The target was a bacterial ankyrin repeat domain-containing protein, possibly a single domain of it: MQNRELPPPIDPAVVREYVLNAHGDLARVEQLIAQEPRLVNAVWDWGGGDWESGLGAAAHTGRKEIARFLLAHGARIDLFAAAMLDQLEIVRATLEAFPSALHVPGPHGIPLLAHAKIGGADSVVAHLEALLSREEQ

The starting binder was a nanobody of 117 residues: QVQLAESGGGLVQPGGSLRLSCSASGGTLLLIAMGWYRQAPGKQRELVASIYMYNGKVTNYADSVKGRFTISRDNVEKRVYLEMNNLKPEDTAVYYCNARVGRVNYWGQGTQVTVSS

Backbone model:
């Protein structure tokens, strides 16, 4: 039986820098991914269970160019990035299957609707507002 | 820790205008949103307006101020402004700056706005 040793974990300081810069610095994100492609799905815990991926950072800040770059490099799509990018069919199907996801916040406690708004995602905003309005009745 | 510096309150006649300003300093790395809440005597603190610092087009307003108040921000200076127009006596309150950093909310000391003849 043959074991292969994995490389050491990526330096936490590098993970933190990557996630931080995914909020708005495409050039730095490009540099970090070029140097270490395995960062693309890295996630940082800001404390208190406030977990954030690079794609998550781009999603709540409305940085479509960063989000698309990360997706092109293997980032795993999630509901919040889909909402920001106006991917209505993804959002609709997810909420049909898991209705409680409407109220699960993203990084920093930011609501799903806020992600859609920051992305100018008119189709998703209309859909989410309709769902929220029905709950008020 | 985050420190908030507020300015711009005062006494104004009905129909008048005021501009509130608030700046955030200190640990502002994850500054998500800033905004204004108000509290009149005997009442609970209520949201007036908020704005996302990363995208100034994402705003939220209390129904009672829509069309009269405008919130804006400068994310480089970590500053938020509230333009209050067509002020009414019911707008009289202490106005508190709020900053959301990660999951934590920080509050200013408050500035008095009085709308009276």
């Amino acid at each position: 039986m043959q074991n292969r040793e994995l490389p050491p974990p990526i330096d936490p300081a590098v993970v933190r820098e990557y996630v931080l810069n995914a909020h708005g610095d495409l050039a730095r994100v490009e540099q970090l991914i070029a140097q270490e492609p395995r960062l693309v799905n890295a996630v940082w815990d800001w404390g208190g269970g406030d977990w954030e991926s690079g794609l998550g950072a781009a999603a709540h800040t409305g940085r479509k160019e960063i989000a698309r770059f990360l997706l092109a490099h293997g980032a795993r799509i999630d509901l919040f990035a889909a909402a920001m990018l106006d991917q209505l069919e993804i959002v609709r199907a997810t909420l049909e299957a898991f209705p409680s996801a409407l109220h699960v916040p993203g990084p920093h406690g930011i609501p799903l609707l806020a992600h859609a708004k920051i992305g100018g995602a008119d189709s998703v905003v209309a859909h989410l507002e309709a769902l929220l309005s029905r709950e008020e009745q | 820790q985050v420190q908030l510096a507020e300015s711009g309150g005062g006494l104004v006649q009905p129909g008048g205008s005021l501009r509130l300003s608030c700046s955030a300093s200190g640990g502002t790395l994850l500054l998500i949103a800033m905004g204004w809440y108000r509290q009149a005597p005997g009442k609970q603190r209520e949201l007036v307006a908020s704005i996302y610092m990363y995208n100034g087009k994402v705003t939220n307003y209390a129904d009672s101020v829509k069309g009269r108040f405008t919130i804006s921000r400068d994310n480089v200076e970590k500053r938020v402004y509230l333009e209050m127009n067509n002020l009414k006596p019911e707008d009289t309150a202490v106005y508190y700056c709020n900053a959301r950093v990660g999951r934590v909310n920080y509050w200013g000391q408050g500035t008095q706005v009085t709308v009276s003849s």

The site combined helical residues of the target (including Leu20, His23, Thr61 and Ile118), strand residues Trp46 and Asp50, and a loop bearing His108 and Ile110. The nanobody's CDR1 lay against Leu20, Trp46 and that loop, CDR2 against His23, Thr61 and Ile118, and CDR3 against Asp50 and His108.

Numbering runs sequentially along each chain, without an antibody scheme. Swaps were always in the binder, and the residues they touched belong to the target. All structures and outcomes here were predicted by computer, and none was measured.

## Trial 1: Leu29Phe + Leu30Asn

In CDR1, Leu29 rested on the target's Leu20 and Trp46, and Leu30 on Trp46 and His108. The double swap came out behind the starting design in the prediction, leaving that design the incumbent. The variant could not be placed reliably. Polar asparagine may have covered Trp46 poorly, or phenylalanine may have been too bulky.

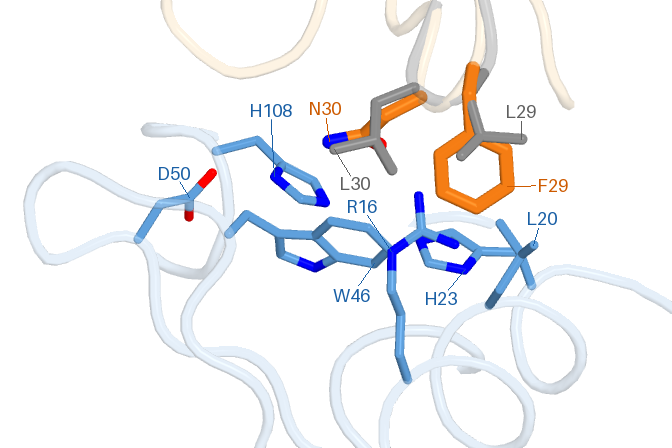
Leu29Phe + Leu30Asn overlaid on the earlier pose, with old side chains gray, new ones orange, and target residues including Leu20, Trp46 and His108 blue. Only one of the repeated predictions is pictured each time, with dashes for its possible hydrogen bonds; the description keeps to bonds found in a majority of the models.

## Trial 2: Gly102Thr

Gly102 in CDR3 only grazed the target's Asp50 and His108. Threonine came out ahead and was kept. It touched them just as lightly, but the binder's Arg103 gained a salt bridge to Asp50, while its Leu30 left His108. Replacing a flexible glycine may have steadied the loop.

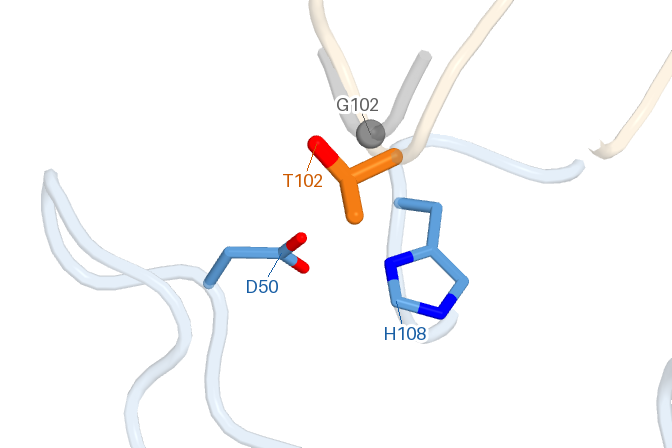
Gly102Thr beside target Asp50 and His108.

## Trial 3: Ile32Phe + Asn55Trp

Ile32 in CDR1 sat against the target's His108 and Ile110, and Asn55 in CDR2 against Ile118. The prediction put this pair far behind the incumbent, with no dependable pose. Either large ring could have crowded the interface.

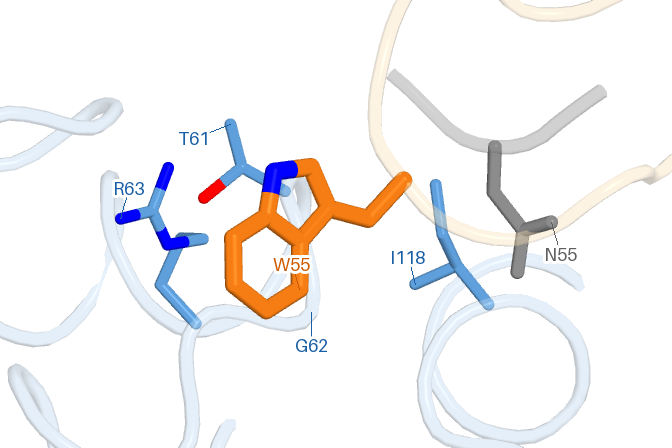
Asn55Trp overlaid on the earlier pose, near target Thr61, Arg63 and Ile118.

## Trial 4: Tyr52Arg + Tyr54Leu

Both CDR2 tyrosines met the target, Tyr52 at Ile118 and Tyr54 at His60 and Thr61. The variant fell far behind and found no convincing placement. A charge beside nonpolar Ile118 was a plausible cause, though the two swaps were not separated.

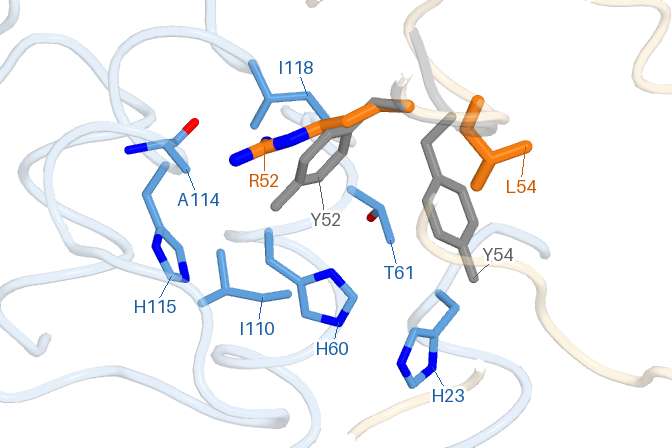
Tyr52Arg + Tyr54Leu on the earlier pose, with target His60, Thr61 and Ile118.

## Trial 5: Thr28Ile

Thr28 in CDR1 made no consistent contact with the target. Isoleucine came out ahead in the prediction and joined the incumbent. It had no regular partner either. Elsewhere, the binder's Val58 picked up target Lys117, and its Arg103 lost the salt bridge to Asp50. These contacts did not readily explain the gain.

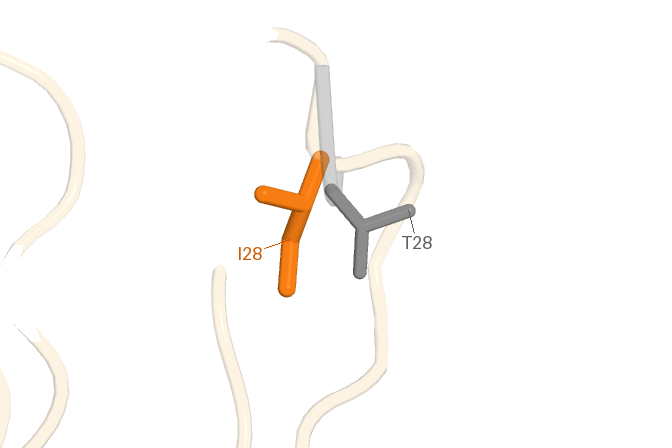
Thr28Ile, with no target residue near enough to draw.

## Trial 6: Gly56Pro

Gly56 in CDR2 also lacked a steady partner on the target. Proline finished behind and was dropped. It formed no lasting contact, so the cost may have come from restricting the loop's backbone.

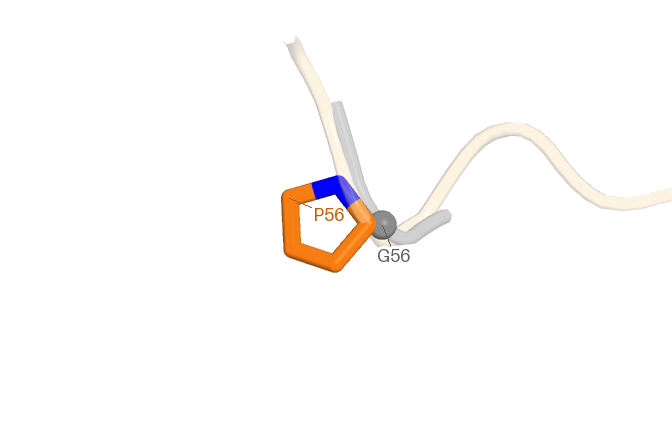
Gly56Pro, with no target residue in drawing range.

## Trial 7: Leu29Asp + Val58Phe

Leu29 now touched the target's Leu20, while Val58 lay against Lys117 and Ile118. The pair came out about level, so the incumbent stayed. Asp29 formed a salt bridge with target Arg16 and touched Trp46, and Phe58 kept valine's partners.

The binder's Leu30 regained His108, and its Tyr52 gained hydrogen bonds to His60 but left Ala114. Its Asn55 lost a hydrogen bond to the Ile118 backbone. Gains and losses may have cancelled.

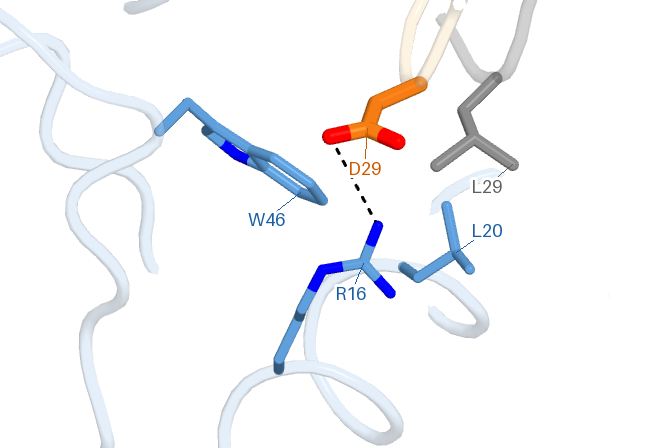
Leu29Asp with target Arg16, Leu20 and Trp46.

## Trial 8: Arg100Lys + Arg103Gly

In CDR3, Arg100 hydrogen-bonded to the backbone of target His108, and Arg103 leaned on Asp50 and His108. Swapping both left the design far behind, its position uncertain. Lysine keeps arginine's charge but not its hydrogen-bonding geometry, and glycine removes the side chain altogether, so either could have been responsible.

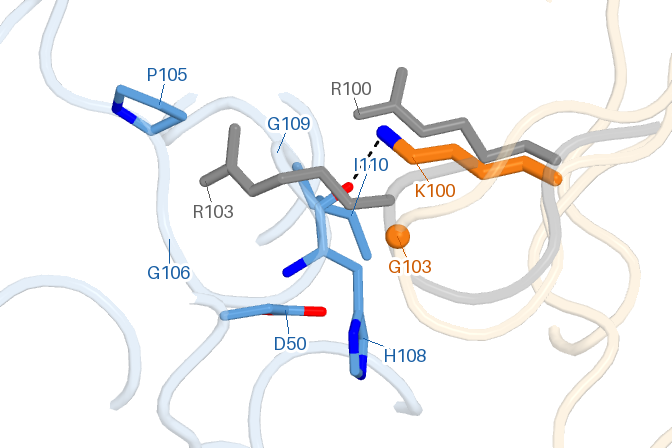
Arg100Lys + Arg103Gly near target Asp50, His108 and Ile110.

## Trial 9: Tyr54Val + Thr102Lys

Tyr54 rested on the target's Thr61, while Thr102 merely brushed Trp46, Asp50 and His108. This variant moved ahead in the prediction, and both swaps were carried forward. Val54 held the Thr61 contact with less bulk, and Lys102 settled against Trp46. Lysine's long hydrocarbon stem can lie along an aromatic ring, which may have helped, although neither swap was tested alone here.

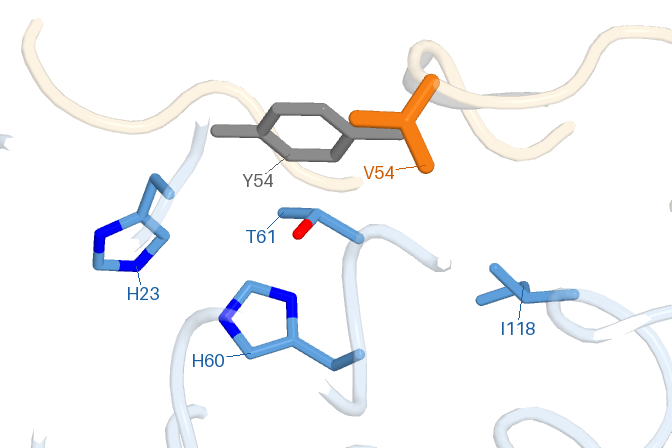
Tyr54Val among target His23, His60, Thr61 and Ile118.

## Trial 10: Arg103Phe

By now Arg103 donated a hydrogen bond to the backbone of target Gly48, besides touching Asp50 and His108. Phenylalanine came out far behind. It still lay against Asp50 and His108 but could not make the hydrogen bond, suggesting that this spot needed a donor, a positive charge near the aspartate, or both.

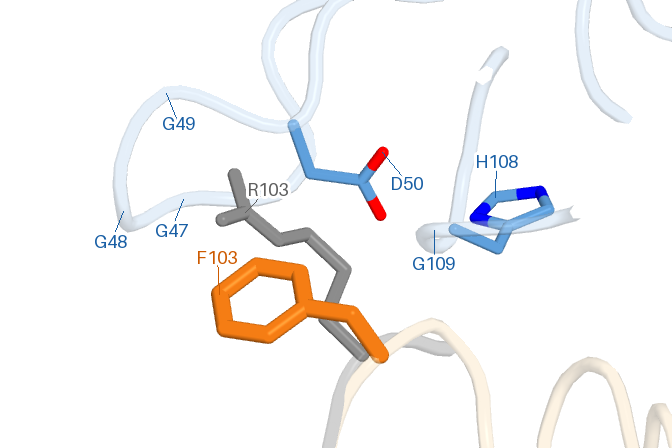
Arg103Phe beside target Gly48, Asp50 and His108.

## Trial 11: Tyr52Ser

Tyr52 covered a nonpolar patch formed by the target's Ile110, Ala114 and Ile118. With serine the design dropped far behind, and no trustworthy pose emerged. Serine retains a hydroxyl, so the missing ring was the likely problem.

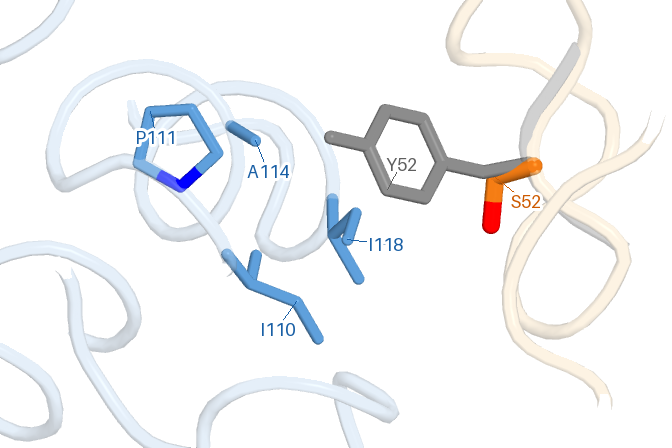
Tyr52Ser overlaid on the earlier pose, facing target Ile110, Ala114 and Ile118.

## Trial 12: Lys102Gly

Lys102 lay against the target's Trp46. Returning to the original glycine put the variant far behind, without a settled pose. Lost packing and a looser loop probably both mattered, though the starting design had managed to dock with glycine here.

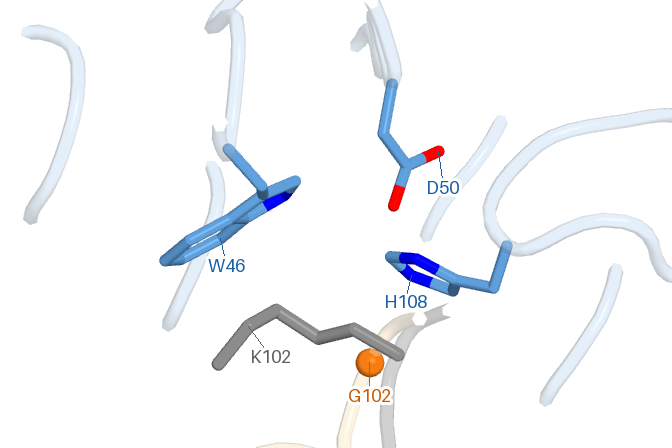
Lys102Gly with target Trp46, Asp50 and His108.

## Trial 13: Tyr52Leu

The incumbent's Tyr52 still spanned target Ile110, Ala114 and Ile118. Leucine landed far behind in the prediction and gave no reliable placement. Hydrophobicity alone was apparently insufficient, pointing to tyrosine's reach, its flat ring or the hydroxyl at its tip.

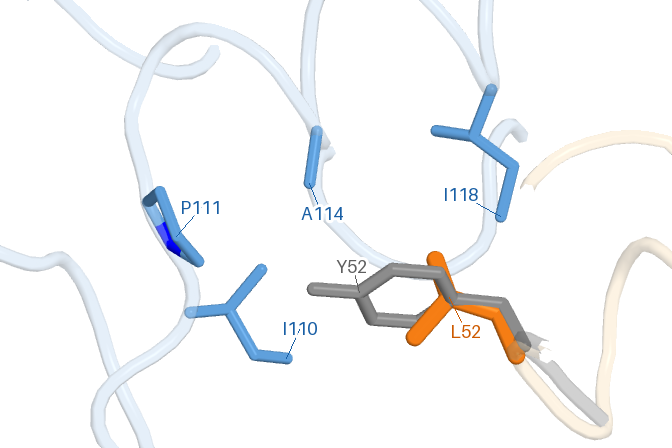
Tyr52Leu facing target Ile110, Pro111, Ala114 and Ile118.

## Trial 14: Leu30Pro + Val54Arg

Leu30 nestled among the target's Leu20, His23 and Trp46, and Val54 touched Thr61. The pair ended far behind, with the complex poorly defined. Proline may have distorted CDR1, or arginine may have been a poor fit beside Thr61.

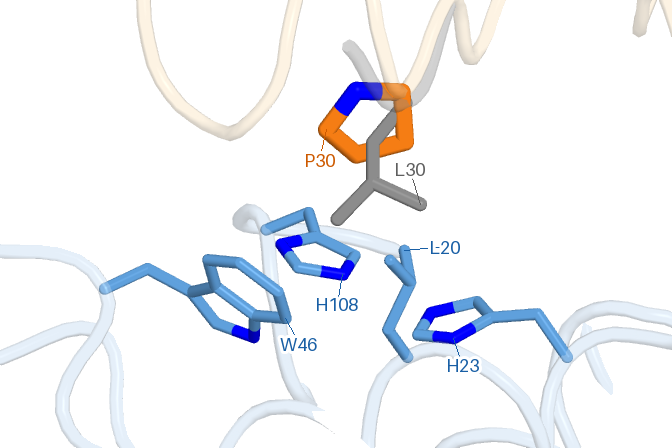
Leu30Pro on the earlier pose, among target Leu20, His23, Trp46 and His108.

## Trial 15: Lys102Leu

Lys102 had the target's Trp46 as its partner. Leucine drew roughly even in the prediction, and lysine stayed. Leu102 touched both Trp46 and His108, which suggested that hydrocarbon packing mattered more here than positive charge.

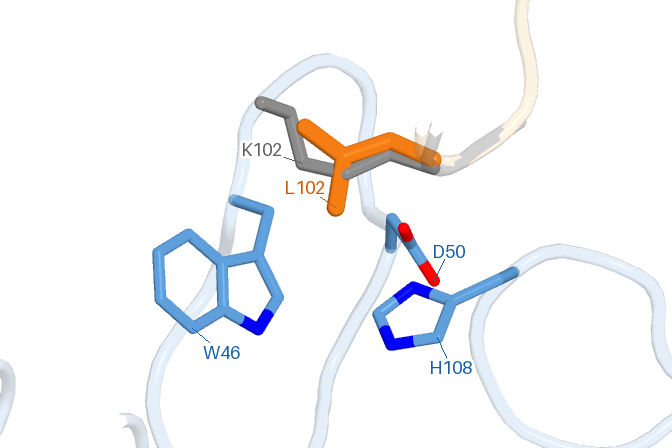
Lys102Leu near target Trp46, Asp50 and His108.

## Trial 16: Leu29Glu + Leu30Ile

Leu29 contacted the target's Leu20 and Trp46, and Leu30 those two plus His23. Together the swaps came out ahead, giving a new incumbent. Glu29 made a salt bridge to target Arg16 while staying on Leu20, and Ile30 added His108 to leucine's partners.

Aspartate had also reached Arg16 in trial 7, but had left Leu20. Glutamate's extra methylene probably allowed both contacts, although the gain could not be assigned to either swap alone.

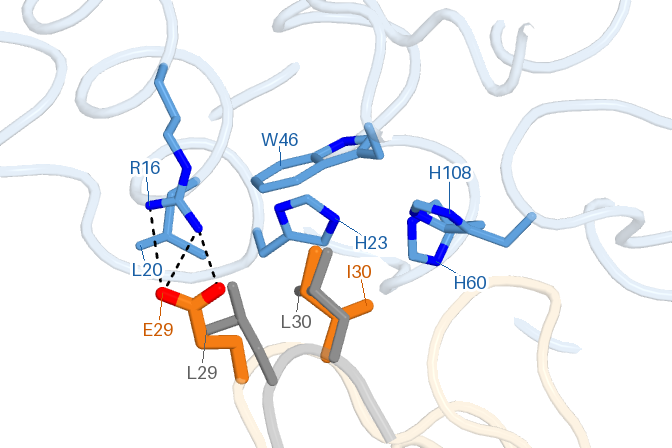
Leu29Glu + Leu30Ile with target Arg16, Leu20, His23, Trp46 and His108.

## Trial 17: Val54Pro

Val54 now reached both Thr61 and Ile118 on the target. Proline came out behind the incumbent. It retained Thr61 but lost Ile118, perhaps because its ring reached less far or constrained CDR2.

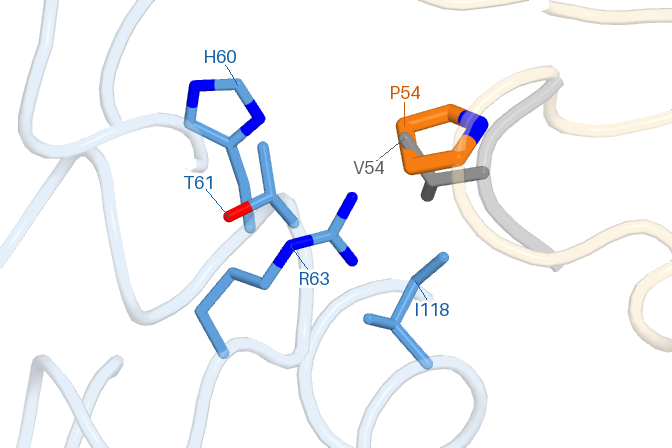
Val54Pro near target His60, Thr61, Arg63 and Ile118.

## Trial 18: Asn55Ser + Lys102Tyr

Asn55 hydrogen-bonded to the backbone of target Ile118, and Lys102 lay on Trp46 and His108. The prediction placed this variant far behind. Tyr102 kept lysine's partners, but the shorter Ser55 lost steady contact. The binder's Tyr52 gained Ile110 and its Arg103 a salt bridge to Asp50, without rescuing the design. The missing hydrogen bond was a likely cause, though tyrosine's bulk could not be excluded.

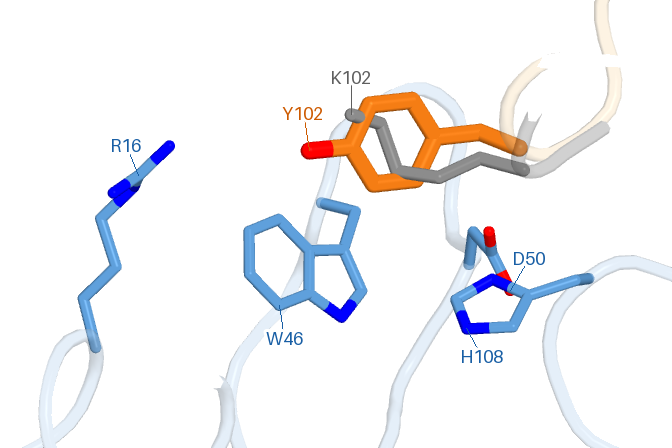
Lys102Tyr with target Arg16, Trp46, Asp50 and His108.

## The resulting design

The best design was that of trial 16, carrying Thr28Ile + Leu29Glu + Leu30Ile + Tyr54Val + Gly102Lys. It came out far ahead of the start, with a confidently predicted interface.

Its sequence was: QVQLAESGGGLVQPGGSLRLSCSASGGIEILIAMGWYRQAPGKQRELVASIYMVNGKVTNYADSVKGRFTISRDNVEKRVYLEMNNLKPEDTAVYYCNARVKRVNYWGQGTQVTVSS

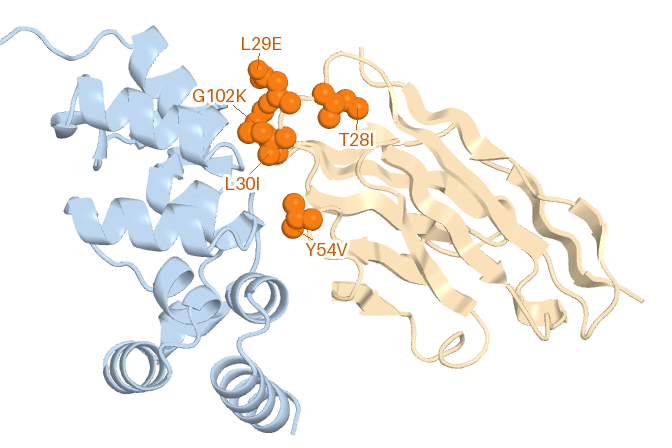
The whole final complex, with the target pale blue, the binder pale orange, and side chains that differ from the start as orange spheres.

## What this target wants

In CDR1, the predictions favored glutamate at binder position 29, reaching target Arg16 and Leu20, together with aliphatic side chains at 30 and 32 over the surface from Trp46 to Ile110. Isoleucine at 28 helped for reasons that remained unclear.

In CDR2, they favored tyrosine at 52 over target Ala114 and Ile118, valine at 54 against Thr61, and asparagine at 55 bonding to the Ile118 backbone. Position 58 appeared to accept valine or phenylalanine. In CDR3, they favored arginines at 100 and 103, donating hydrogen bonds to the target's backbone, and lysine or leucine at 102 against Trp46.

The clearest things to avoid were serine or leucine at 52, phenylalanine at 103, glycine at 102, and proline at 54 or 56. Large aromatics at 32 and 55, serine at 55, and asparagine or proline at 30 were also disfavored in the predictions, but only in paired swaps, so those warnings are less certain.